# A helical minibinder against a YbaB/EbfC protein

The starting design is a 71-residue minibinder whose two helices, joined by a short loop, lie against a largely helical target, a YbaB/EbfC family nucleoid-associated protein from Nonomuraea typhae. All structures and binding outcomes here come from computation, with nothing measured.

Target: MAAVTGGFLDALSGIQDEVAQVVGRGSGADGHVTVAFSESAGVHELVIGVQAMRLGSERLAEAVTVAVEEARQDLRQKVAALITESMGDVSRLEETIDRVSTKAEEALARSMRNATDLTDRL

Starting design: SLNALVDMLIDTLKMVRKTQKGIKILERWIKEGILDPKTLKKAKKKLEKILAKYAKAAAELMKMIKKIMNS

Folding the sequences together gives this model.
Amino acid sequence: MAAVTGGFLDALSGIQDEVAQVVGRGSGADGHVTVAFSESAGVHELVIGVQAMRLGSERLAEAVTVAVEEARQDLRQKVAALITESMGDVSRLEETIDRVSTKAEEALARSMRNATDLTDRL
Amino acid sequence: SLNALVDMLIDTLKMVRKTQKGIKILERWIKEGILDPKTLKKAKKKLEKILAKYAKAAAELMKMIKKIMNS
């Protein structure tokens, strides 16, 4: 039985599901350009206020670029914090995977011996 | 029994899927550079070895089931 390995893999999937919901936010043009960014949706919720429209096309494009980059960095910081908080020490991750791997190999070997015994008795 | 072998195969295939998903998550984290990539690469390599063993076991279980169904 691989219950310990399955539990660890389920935990990884749960952490990644939370990561997928994280939203980074950025702004430009003194807050008159705002944007949200997520891994699942990309750039979204882009808002360009009336004051930002006065900048002209080049300066507005720069403000949007600044806002998107800020949103990307905000997302990265939030994701890193979430994973670090959930996983703890990275050294413990390697030790956990070693232990899970050994237990999985032992359980699988027992299961295959049982399967061979069942087949031979038929 | 045949039911026991089928149950073993179902469990093994579930572990293949979970292990594949775990590998993809580690690949994503390595790409993002969020944690120590050296440790993540070691973890990924160990999961790949486990995946290979589960896949081989699934193939062997399928052969055993086919042999019984043909006898």

The binder's first helix runs along the target's N-terminal helix, its loop covers target Ala80, Ile83 and Val90, and its second helix follows the target from Val90 to Leu122. Each candidate is made from the best design so far, the incumbent, and compared with it. Mutations always refer to the binder.

## Along the two helices

What does p.Glu60Gln do in helix 2, where the glutamate only grazes target Met112?

Prediction: The candidate ranks level with the incumbent, which stays. Gln60 rests against Met112, while binder Leu47 loses target Leu9. The charge here seems to matter little.

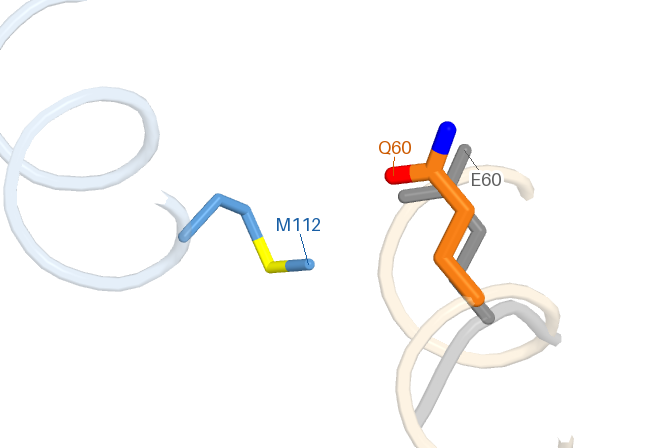
The p.Glu60Gln site beside target Met112, with the old side chain gray, the new one orange and target residues blue, as in all close-ups. In every panel, a dashed line is a polar contact in that particular model; a bond that most other predictions lack is treated as absent in the text.

Thr39, early in helix 2, leans on target Val90. What follows from p.Thr39Ile?

Prediction: No change in affinity is expected, and threonine stays. Isoleucine is more hydrophobic but finds only the same partner.

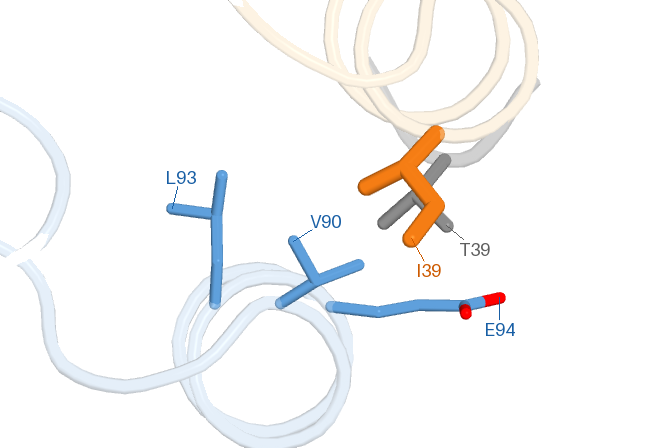
The p.Thr39Ile site with target Val90, Leu93 and Glu94.

How does p.Met15Leu fare in helix 1, where methionine spans target Ala2, Thr5 and Gly6?

Prediction: It ranks about the same and is set aside. The shorter leucine keeps only Ala2, suggesting that the other contacts contribute little.

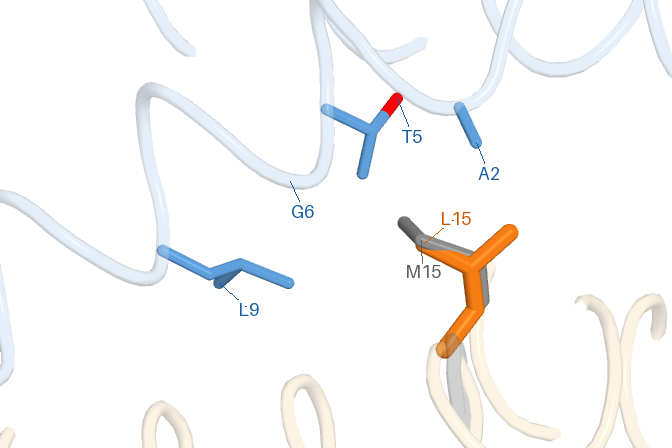
The p.Met15Leu site with target Ala2, Thr5, Gly6 and Leu9.

Lys18 in helix 1 lies against target Leu9 and forms a salt bridge with Asp10. What comes of p.Lys18Asn?

Prediction: This candidate ranks worse and is dropped. Its pose is too uncertain for contacts to be read, though a short polar side chain may be a poor partner for Leu9.

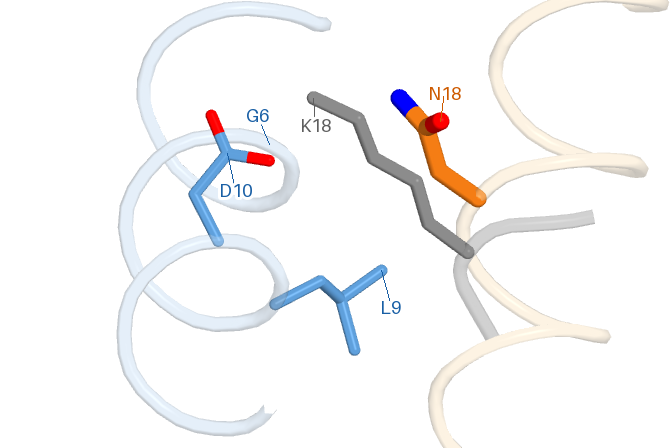
The p.Lys18Asn site with target Gly6, Leu9 and Asp10.

What about p.Met8Ile, early in helix 1, where methionine touches target Ala115?

Prediction: The mutation is expected to enhance affinity and enters the incumbent. Ile8 meets both Asn114 and Ala115, while binder Lys18 and Lys21 gain packing against target Asp10 and Ser13. A compact, branched side chain may seat the helix more snugly.

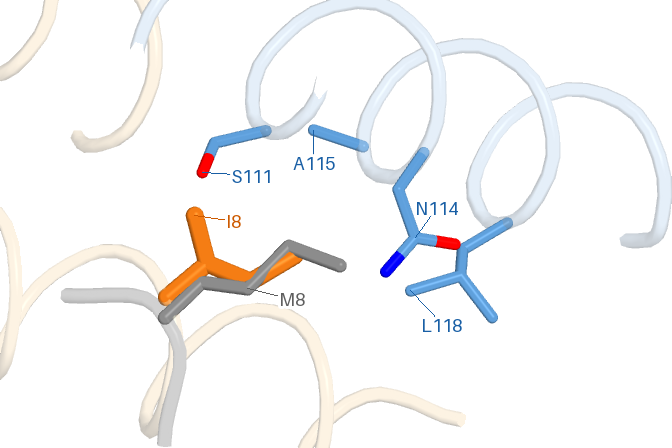
The p.Met8Ile site with target Ser111, Asn114, Ala115 and Leu118.

Ile25 in helix 1 nestles among target Leu12, Ser13 and Gln16. How does p.Ile25Leu compare?

Prediction: It ranks far worse, so isoleucine remains. No reliable pose emerges. Since the two residues are isomers, the site probably depends on shape, with isoleucine branching closer to the backbone.

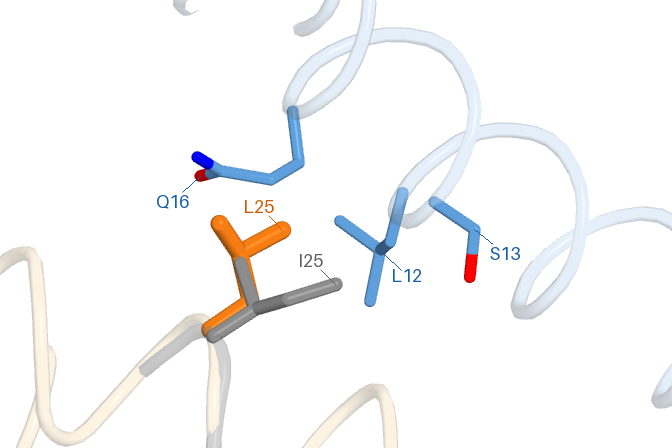
The p.Ile25Leu site with target Leu12, Ser13 and Gln16.

And what does the same exchange do in helix 2, as p.Ile50Leu, where isoleucine contacts target Ser101?

Prediction: Here the candidate ranks better and becomes the incumbent. Leu50 touches Ser101 and Ala104, although binder Ile34 loses target Ala80. Branching farther out may help leucine reach the small alanine.

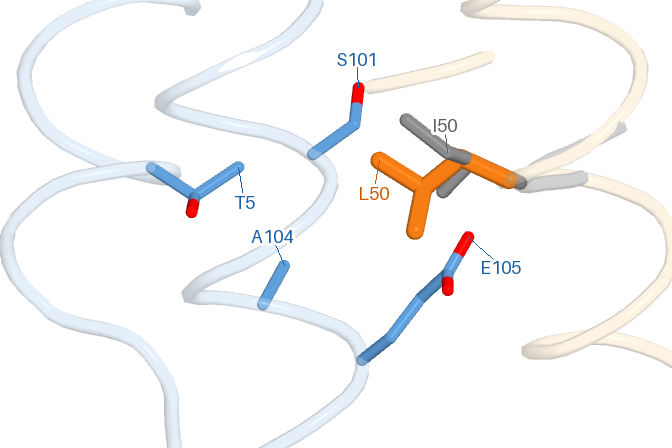
The p.Ile50Leu site with target Thr5, Ser101, Ala104 and Glu105.

Near the end of helix 2, Ile68 meets target Leu122. What is the effect of p.Ile68Val?

Prediction: The ranking holds steady and Ile68 stays. Valine merely brushes Thr119 and Leu122, and binder Leu47 loses target Leu9. Close packing at this tip appears dispensable.

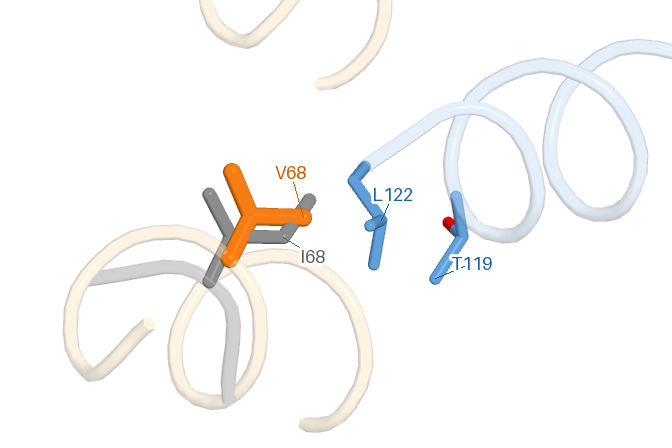
The p.Ile68Val site with target Thr119 and Leu122.

## Around the loop

Glu32 ends helix 1 close to the target's Glu39, with its backbone hydrogen-bonded to target Arg76. What happens with p.Glu32Leu?

Prediction: A large enhancement of affinity is expected, and this becomes the incumbent. Leu32 packs against Glu39, while binder Leu47 loses target Leu9. The likely benefit is that nonpolar contact replaces repulsion between two negative charges.

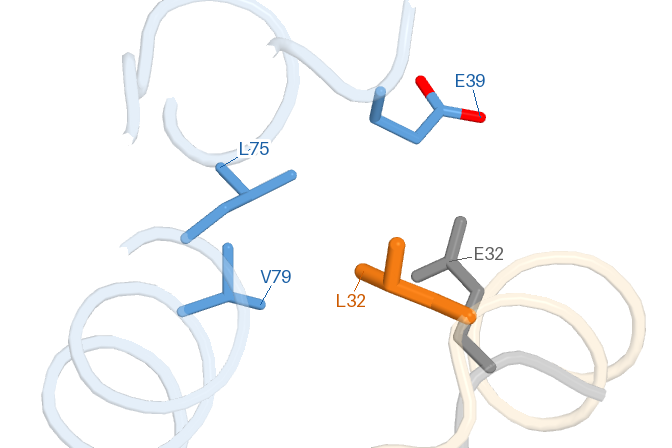
The p.Glu32Leu site with target Glu39, Leu75 and Val79.

In helix 1, Arg28 forms a salt bridge with target Glu39 and Leu32 rests against it; in helix 2, Met64 touches target Ala115. How do p.Arg28Gln, p.Leu32Val and p.Met64Ile fare together?

Prediction: The combination ranks far worse and is discarded. Gln28 loses the bridge and hardly reaches Gln16, Val32 skims Glu39 and Arg76, and Ile64 shifts to Thr119. Binder Thr39 and Leu40 also lose target Val90, and Thr39 loses Glu94. Loosening around target Glu39 is a plausible cause, but no single mutation can be blamed.

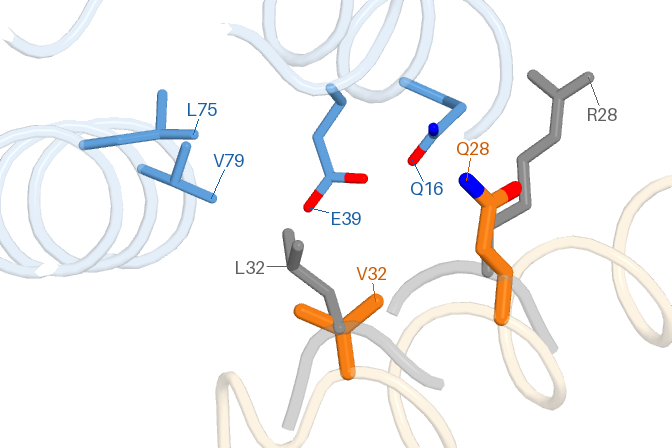
The p.Leu32Val and p.Arg28Gln sites with target Gln16, Glu39, Leu75 and Val79.

Within the loop, Ile34 now contacts target Arg76. What does p.Ile34Val bring?

Prediction: The candidate ties with the incumbent, which stays. Val34 touches Arg76, Val79 and Ala80, and binder Leu47 regains target Leu9, yet these added contacts yield no clear advantage.

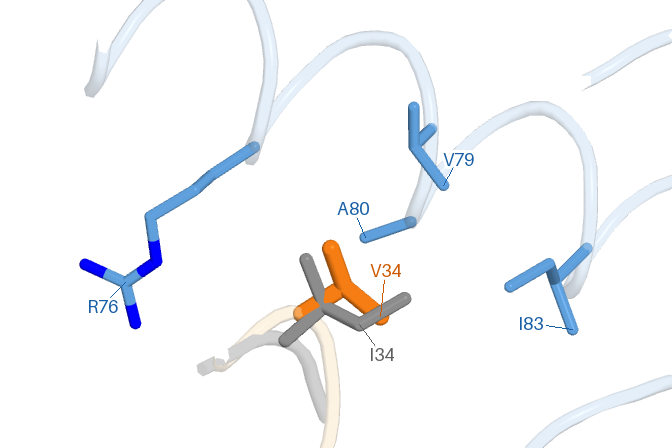
The p.Ile34Val site with target Arg76, Val79, Ala80 and Ile83.

## Helix 2 and sites across the interface

Ala55 in helix 2 has no lasting contact with the target. What does p.Ala55Val do?

Prediction: Affinity is expected to stay the same, and alanine is retained. Valine finds no steady partner either.

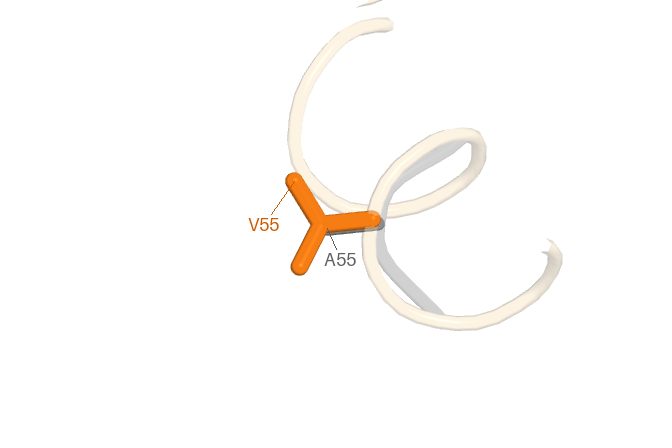
The p.Ala55Val site, with no target residue near enough to draw.

Nearby Ala52 also lacks a steady partner. What of p.Ala52Glu?

Prediction: Again the ranking is unchanged, as is the incumbent. Glu52 stays clear of the target, which probably explains why its charge is tolerated.

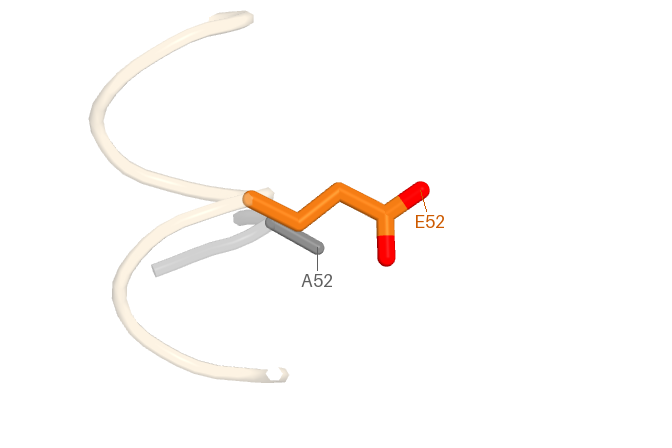
The p.Ala52Glu site, with no target residue near enough to draw.

What if p.Lys18Pro, p.Ile34Val and p.Ala52Glu arrive together? Lys18 engages target Leu9 and Asp10, Ile34 touches target Arg76, and Ala52 has no regular contact.

Prediction: The trio ranks better, and all three enter the incumbent. Pro18 keeps Leu9 without the salt bridge, Val34 meets Arg76, Val79 and Ala80, and Glu52 remains free. Binder Leu26 and Ala43 gain target Ile97, Glu60 gains Met112, and Met15 loses Gly6. Proline often bends helices, so some repositioning is conceivable, but it is never tried alone and cannot take the credit.

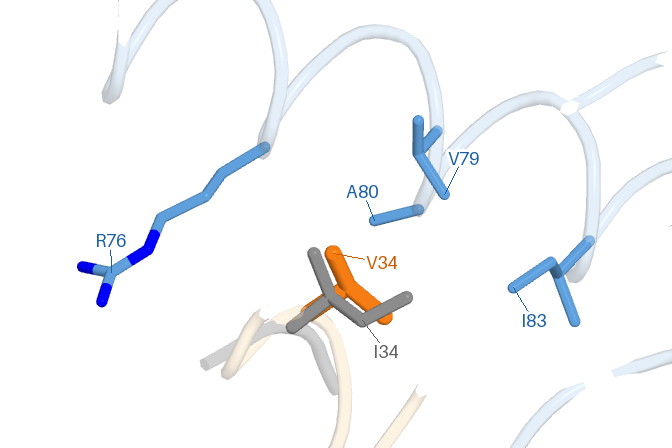
The p.Ile34Val site in the combined candidate, with target Arg76, Val79, Ala80 and Ile83.

Leu5 in helix 1 covers target Ala115 and Leu118; in helix 2, Lys49 grazes target Glu105 and Glu60 contacts Met112. What results from p.Leu5Ala, p.Lys49Tyr and p.Glu60His together?

Prediction: They are expected to reduce affinity, and none is kept. Ala5 scarcely reaches Leu118, His60 holds Met112, and Tyr49 lies against Glu105, while binder Lys53 loses its packing and salt bridge there. Binder Ile8 and Leu50 pick up target Ser111 and Ser101. The lost leucine packing or the lost bridge could be responsible; this candidate cannot separate them.

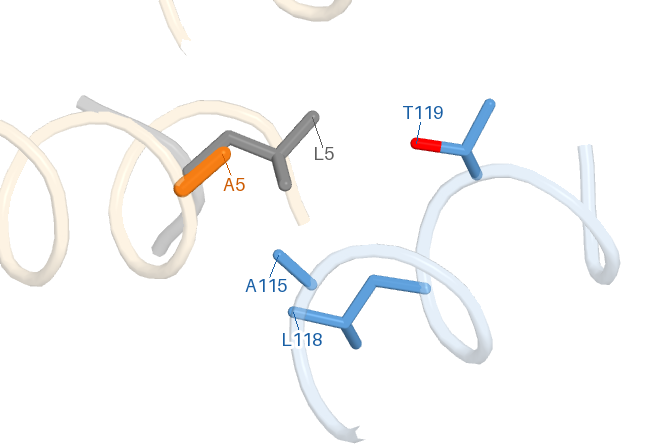
The p.Leu5Ala site with target Ala115, Leu118 and Thr119.

In the loop, Val34 sits against target Arg76, Val79 and Ala80. How does the reversion p.Val34Ile turn out?

Prediction: It ranks worse, so valine stays. Isoleucine touches the same residues, though binder Lys21 loses target Ser13, and the local contacts do not explain the result. Since the two were level earlier, the preference for valine seems to depend on the accompanying mutations.

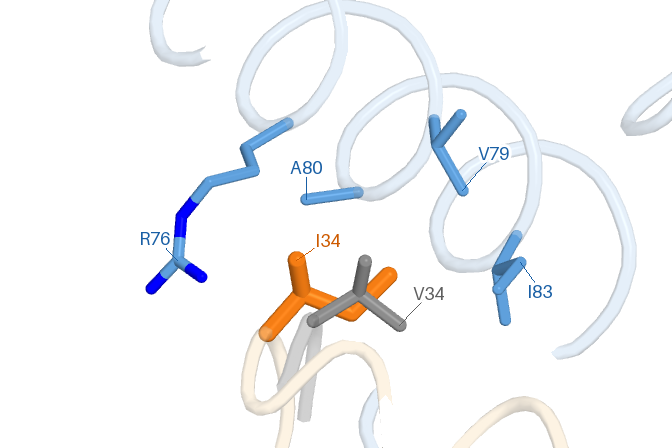
The p.Val34Ile site with target Arg76, Val79, Ala80 and Ile83.

Leu40, early in helix 2, contacts target Val90. What changes with p.Leu40Ile?

Prediction: The two rank alike, and the incumbent stands. Ile40 keeps Val90, so either shape seems to serve.

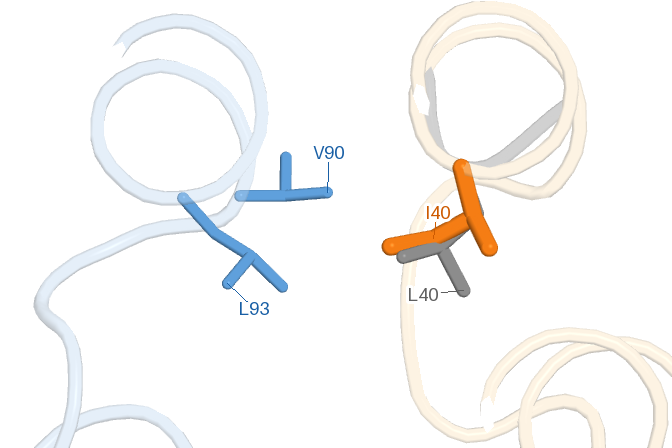
The p.Leu40Ile site with target Val90 and Leu93.

Ala57 in helix 2 fits against target Leu108 and Met112. Where does p.Ala57Ser leave the design?

Prediction: Expected affinity is essentially unchanged, and alanine remains. Ser57 keeps both partners, and binder Leu50 regains target Ser101. Serine is probably small enough to fit the same space.

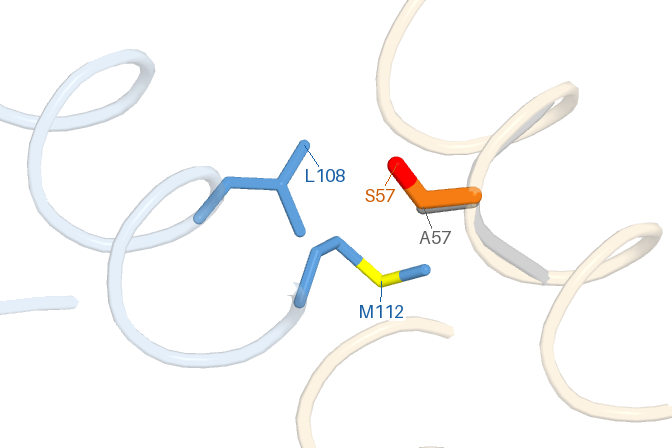
The p.Ala57Ser site with target Leu108 and Met112.

## The whole interface

The best design carries p.Met8Ile, p.Lys18Pro, p.Glu32Leu, p.Ile34Val, p.Ile50Leu and p.Ala52Glu. It ranks far better than the start, and its interface is predicted with confidence.

Final design: SLNALVDILIDTLKMVRPTQKGIKILERWIKLGVLDPKTLKKAKKKLEKLLEKYAKAAAELMKMIKKIMNS

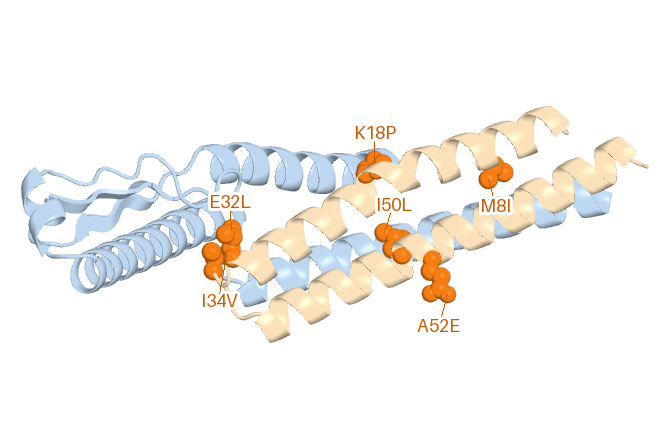
The final complex, with the target pale blue, the binder pale orange and side chains that differ from the start as orange spheres.

What does this target want from a binder? The predictions favor closely fitted nonpolar side chains: Ile8 against target Ala115, Ile25 among Leu12, Ser13 and Gln16, Leu32 beside Glu39, and Leu50 over Ala104. In the final setting they also favor Val34 against target Arg76, Val79 and Ala80, with Pro18 accommodated at Leu9.

The modelled interface further rests on binder Trp29, which packs among target Leu12, Ile15, Ile83 and Leu93 and hydrogen-bonds to Gln16, though it is never varied. Binder Arg28, Lys46 and Lys53 pair with target Glu39, Asp98 and Glu105. Those charges and binder Leu5 look worth keeping, but none is tested alone. Binder positions 15, 39, 40, 52, 55, 57, 60 and 68 tolerate the single mutations tried.

The predictions argue against a negative charge at binder position 32, asparagine at 18 and leucine at 25, and against treating leucine and isoleucine as interchangeable without examining the site.